The target was a ribonuclease from Verrucomicrobiota, possibly a single domain of it: MSNPARIVLLADFDREYLGGRSFVLGIDEAGRGALAGPVCAGAVAVSAGLYSSVAALSSLRVLNDSKQLSREARESVYGELEKLKAAGLLDFEAAFAEVAEIEKLNILAATQIAMARAAGALNARLGLNLARAGAAATLFGESPLDISKAQVIIDGREMKKFPYAHMAAVKGDARSLAVAAASVVAKVSRDRLMEALAPKYPRFGFEKHKGYGTAAHLQSLMLFGPTPEHRKSFLKKLRPDEFSGIAEQGTLF

The starting binder was a nanobody (VHH) of 123 residues: QVQLQESGGGLVQPGGSLRLSCAASGFTSDDYVMNWVRQAPGEGREWVSYIFWETGDTYYADSVKGRFTIARDNVKNTLYLLMDSLKSDDTAVYYCARLSADPKDPDRFSISWGQGTQVTVSS

The site lay mostly toward the target's C-terminus. It took in a helical face from A215 to L223, the helical residues F234 and K237, and a tail of loop and short strand from L238 to F253.

Numbering is sequential along each chain and follows no antibody scheme. All structures and outcomes here are computed predictions, plausible but untested by experiment. Each design made one substitution in the incumbent, the best binder so far.

## Design 1: I111H

I111, in CDR3, had no assignable contacts because the starting binder could not be placed reliably. I111H scored below the incumbent. Its placement was also uncertain, leaving no structural explanation.

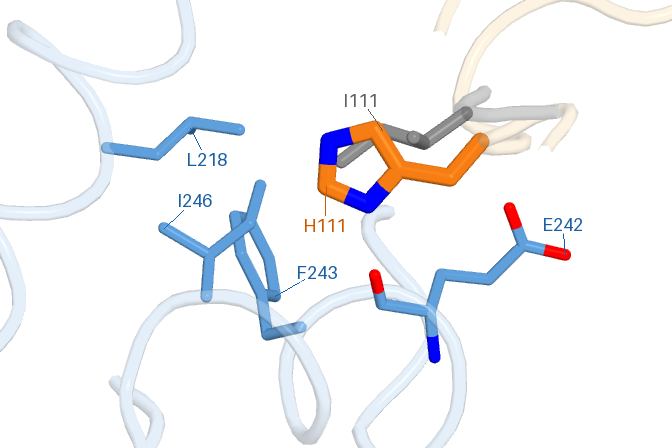
I111H near target L218, E242, F243 and I246, with the old binder overlaid on the new pose, the old side chain gray, the new one orange and target residues blue. Dashes in these pictures mark polar contacts in a single prediction; a bond that most other predictions lack is treated as absent in the text.

## Design 2: V33M

V33, in CDR1, likewise had no known partners. With V33M the design scored below the incumbent, and again no dependable pose emerged to show why.

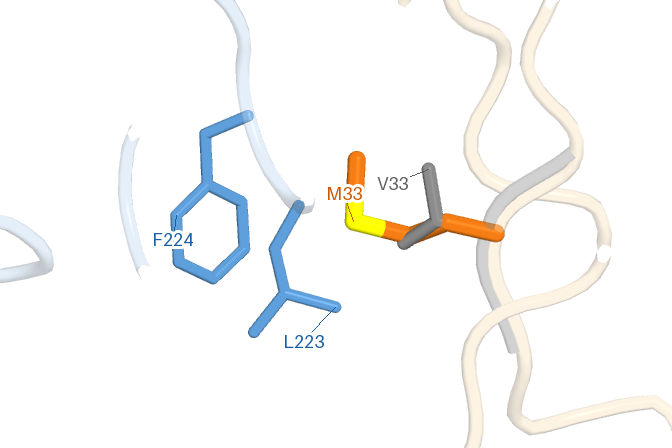
V33M near target L223 and F224, with the old binder overlaid on the new pose.

## Design 3: P106Q

P106Q replaced a CDR3 proline whose contacts were undefined. It scored level with the incumbent and was not kept. The glutamine only grazed target L35, Y212 and G213, apparently too lightly to matter.

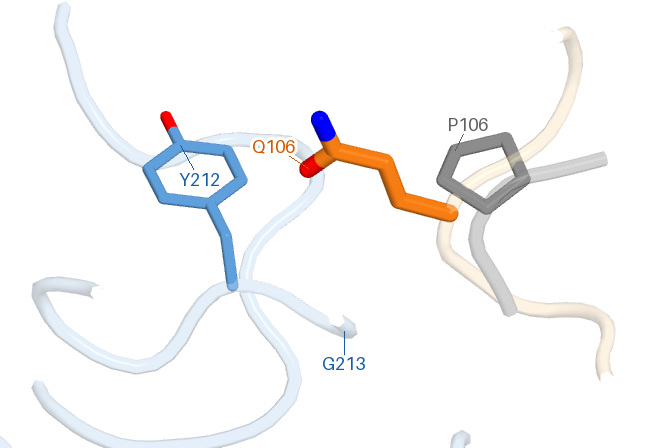
P106Q beside target Y212 and G213.

## Design 4: D105R

D105R reversed a charge in CDR3, where the aspartate had no established partner. This design scored above the incumbent and replaced it. The binder could now be placed, although R105 held no consistent target contact, so its own contacts did not explain the gain.

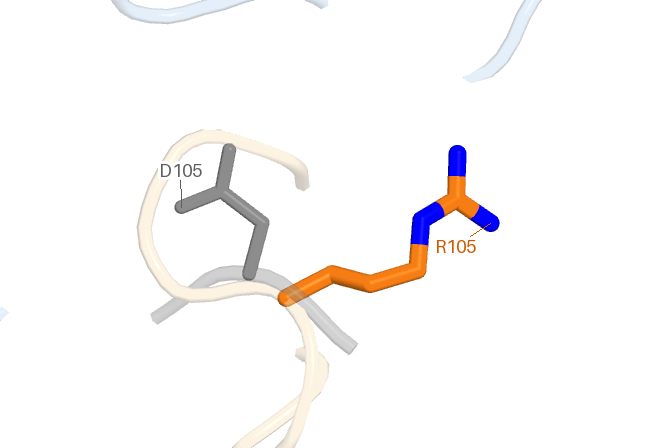
D105R, with the old binder overlaid on the new pose and no target residue close enough to draw.

## Design 5: F109Y

In CDR3, F109 lay against target L218, L238, R239, P240 and L252, and formed backbone hydrogen bonds with R239 and D241. F109Y scored about the same, so phenylalanine stayed.

In a shifted pose, the tyrosine met target L218, L238 and F243 and hydrogen-bonded to the L238 backbone. Binder D57 lost its salt bridge to target K208, and binder D107 its backbone bond to target R239. Gains and losses may have cancelled.

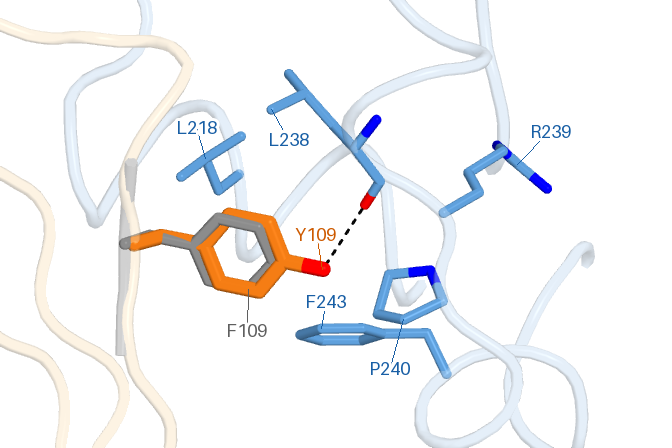
F109Y among target L218, L238, R239, P240 and F243, with the old binder overlaid on the new pose.

## Design 6: S110Y

The neighbouring S110 rested against target D241. S110Y scored far below the incumbent. The pose became unreliable, perhaps because an aromatic ring could not fit so close to the target's tail.

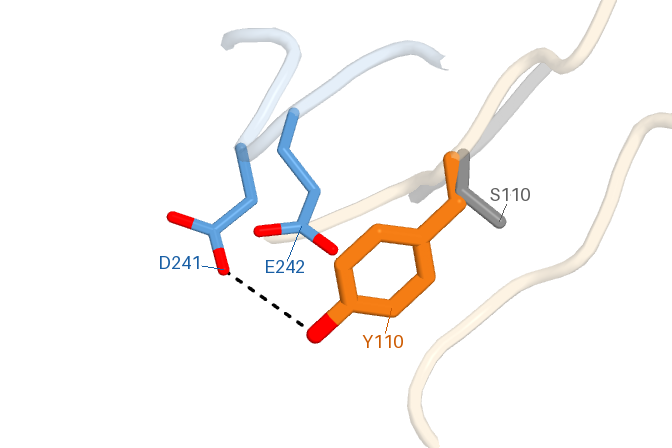
S110Y beside target D241 and E242.

## Design 7: F52T

F52T shortened a CDR2 side chain that leaned on target A216. It scored far above the incumbent and was carried forward with D105R.

The threonine only brushed A216, but the binder shifted, bringing its D31 and P103 onto target T214 and its V33 onto A216. Binder D107 and F109 gave up their backbone bonds to the tail. The bulky ring had probably kept the surrounding loops from settling against the helix.

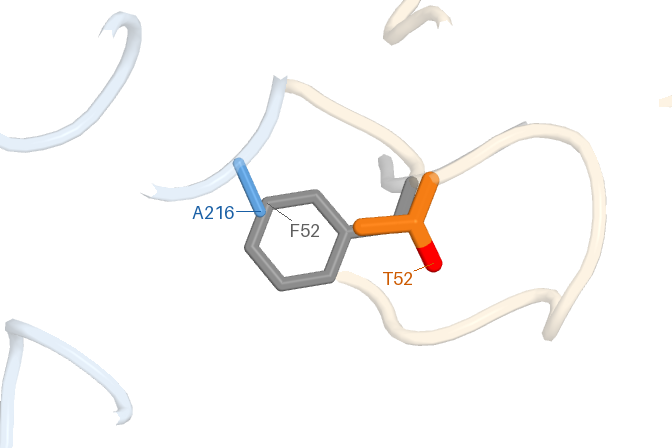
F52T beside target A216.

## Design 8: N35L

N35, in CDR1, hydrogen-bonded to target Q219. N35L put the score far below the incumbent's and left no trustworthy pose. Leucine is similar in size but cannot make that bond, which suggested that the polar amide mattered.

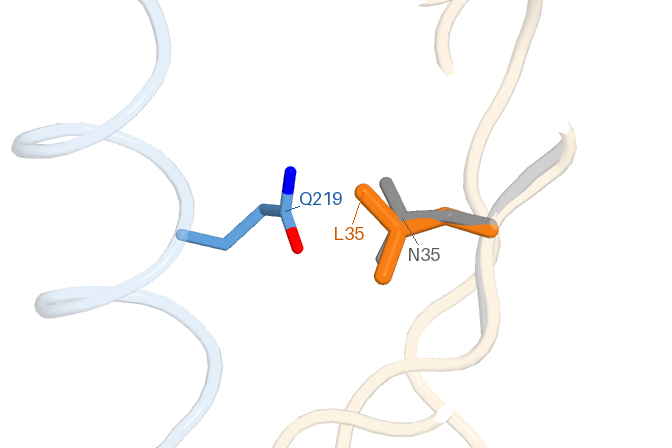
N35L near target Q219, with the variant overlaid on the earlier pose.

## Design 9: V33Q

Binder V33 now sat against target A215, A216 and Q219. V33Q scored far below the incumbent. The complex was no longer well defined, plausibly because a longer, polar side chain suited the two alanines poorly.

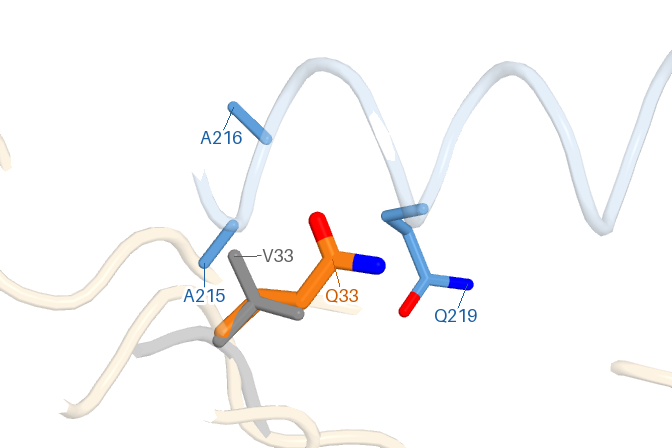
V33Q near target A215, A216 and Q219, with the variant overlaid on the earlier pose.

## Design 10: N35Q

N35Q added one methylene to the side chain that bonded to target Q219. The score was essentially unchanged, and asparagine stayed. Glutamine preserved the hydrogen bond, supporting the idea that the amide counted for more than its exact reach.

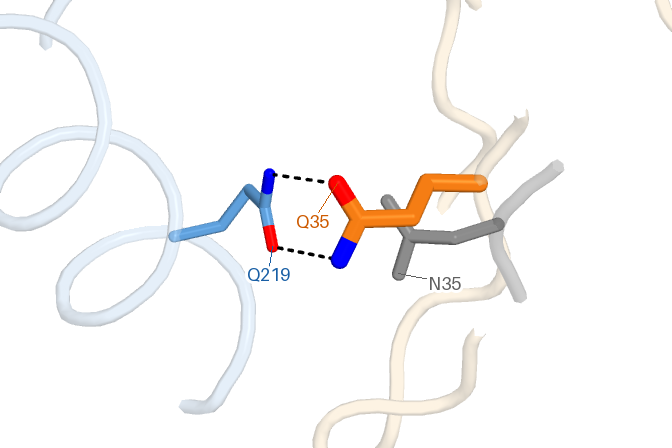
N35Q beside target Q219.

## Design 11: V33S

V33S put a small hydroxyl side chain where valine covered target A215, A216 and Q219. It scored far below the incumbent.

The serine hydrogen-bonded to Q219 and the pose moved. Binder W47 gained target M222 and binder Y59 gained L223 and F224, while CDR3 lost contacts with target T214, L238 and F243. Since methionine and glutamine had also scored lower, the position seemed to need a side chain both compact and nonpolar.

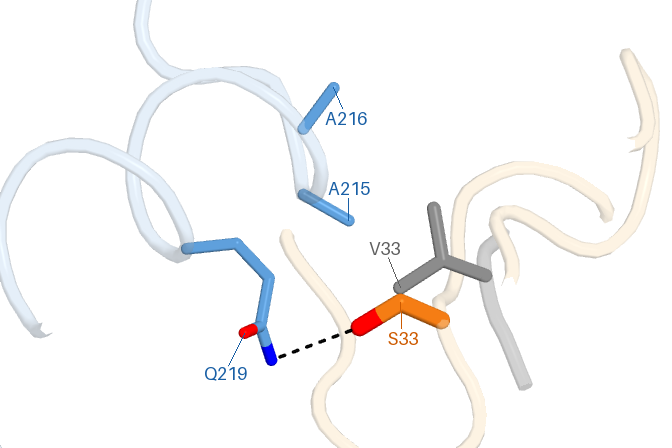
V33S beside target A215, A216 and Q219.

## Design 12: D31L

D31, in CDR1, contacted target T214 and A215 and hydrogen-bonded to the A215 backbone. D31L scored on a par with the incumbent and was not adopted. Leucine merely skimmed A215, so the aspartate's contacts appeared dispensable.

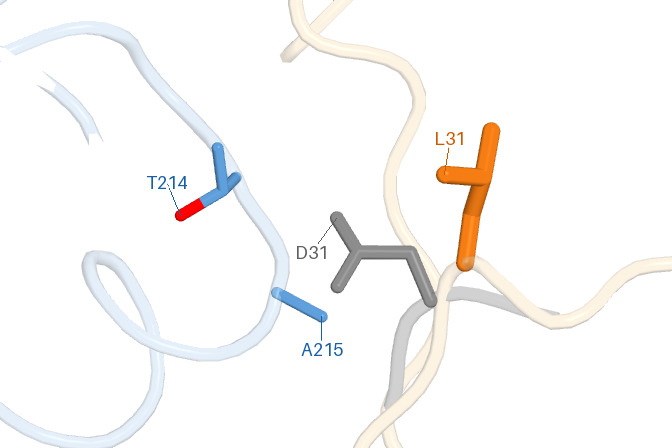
D31L beside target T214 and A215.

## Design 13: L99E

L99, in CDR3, nestled against target A215, L218 and M222. With L99E the design scored far below the incumbent. No reliable placement remained, probably reflecting the cost of burying a carboxylate against nonpolar side chains.

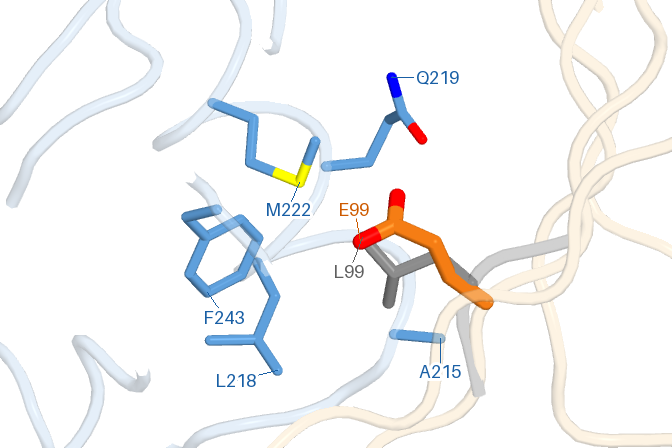
L99E near target A215, L218, Q219, M222 and F243, with the variant overlaid on the earlier pose.

## Design 14: D107F

D107, in CDR3, made only glancing contact with target L238. D107F scored above the incumbent and joined F52T and D105R.

The ring lay against target L35, F234, K237 and L238, and the residue's backbone bonded to that of R239. As the pose adjusted, binder R105 formed a salt bridge with target D241, binder R108 met R239, and binder L99 exchanged A215 for Q219. Binder P103 and P106 let go of T214 and L238, respectively. The gain likely came from covering a largely nonpolar patch that aspartate could not use.

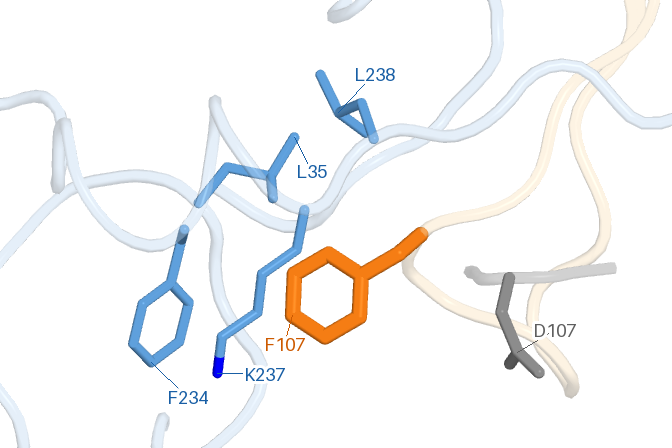
D107F among target L35, F234, K237 and L238.

## Design 15: S110T

Binder S110 now only brushed target D241 and E242. S110T scored even with the incumbent, which stayed. Threonine kept those light contacts, and binder N35 picked up target L252. Set beside the earlier tyrosine, this suggested room for a small side chain.

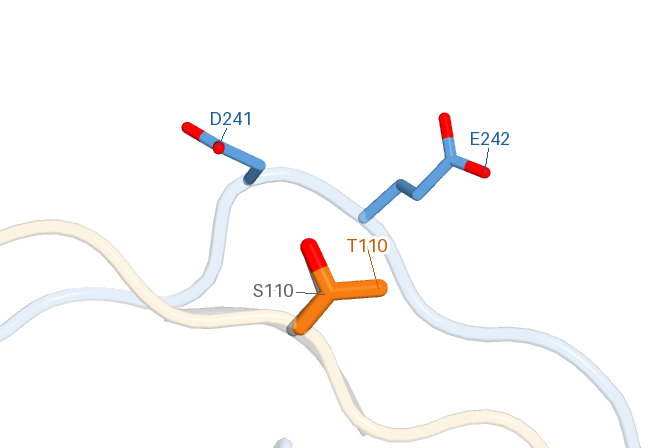
S110T beside target D241 and E242.

## Design 16: Y32I

Y32, in CDR1, scarcely reached target A215. Y32I scored neither above nor below the incumbent to any clear degree and was not kept. Isoleucine was just as peripheral, which probably explained the indifference.

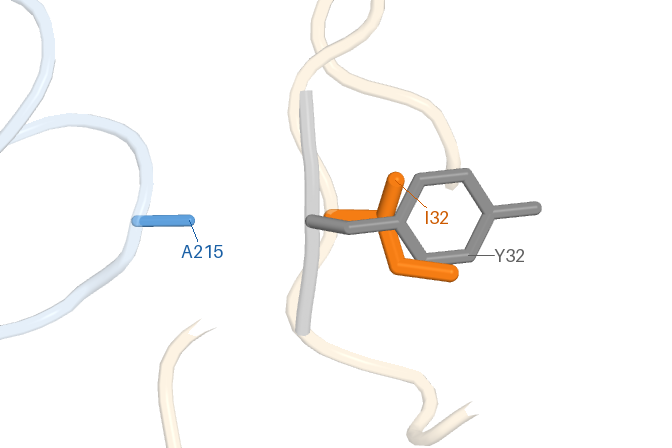
Y32I beside target A215.

## The best design and what the target favored

The best design was F52T + D105R + D107F, which scored far above the start and had a confidently predicted interface.

Its sequence was: QVQLQESGGGLVQPGGSLRLSCAASGFTSDDYVMNWVRQAPGEGREWVSYITWETGDTYYADSVKGRFTIARDNVKNTLYLLMDSLKSDDTAVYYCARLSADPKRPFRFSISWGQGTQVTVSS

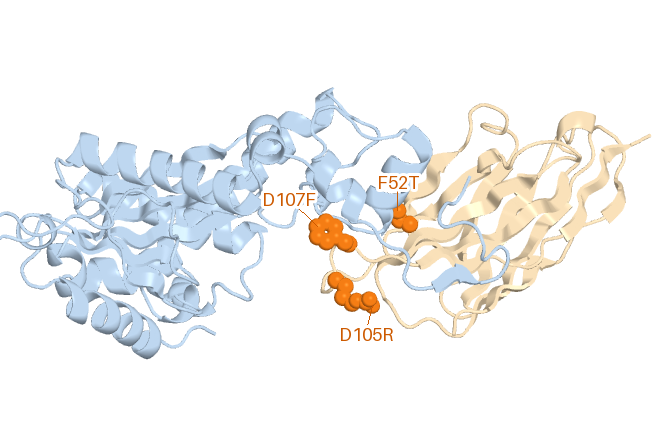
The whole final complex, with the target pale blue, the binder pale orange and the side chains of F52T + D105R + D107F as orange spheres.

Against the target helix, the predictions favored a compact nonpolar residue at binder position 33, an amide at 35 for target Q219, and leucine at 99 for target L218 and M222. At 52, threonine was strongly preferred to phenylalanine.

Along the tail, they favored aromatic rings at binder positions 107 and 109, with backbone hydrogen bonds to target R239 and D241 in the best design, and a small residue at 110. Arginine was preferred to aspartate at 105, and both R105 and R108 ended in salt bridges with target D241. Binder I111 covered target M222 and G250 to L252.

The modelled interface also used binder positions that were never varied. Y50 lay on the helix, D57 paired with target K208, and framework residues R45, W47, Y95 and W113 mainly held the far end of the tail.

The predictions argued against longer or polar side chains at binder position 33, losing the hydrogen bond at 35, an acid at 99, a large ring at 52 or 110, and histidine at 111. Positions 31, 32 and 106 each tolerated the one substitution tried.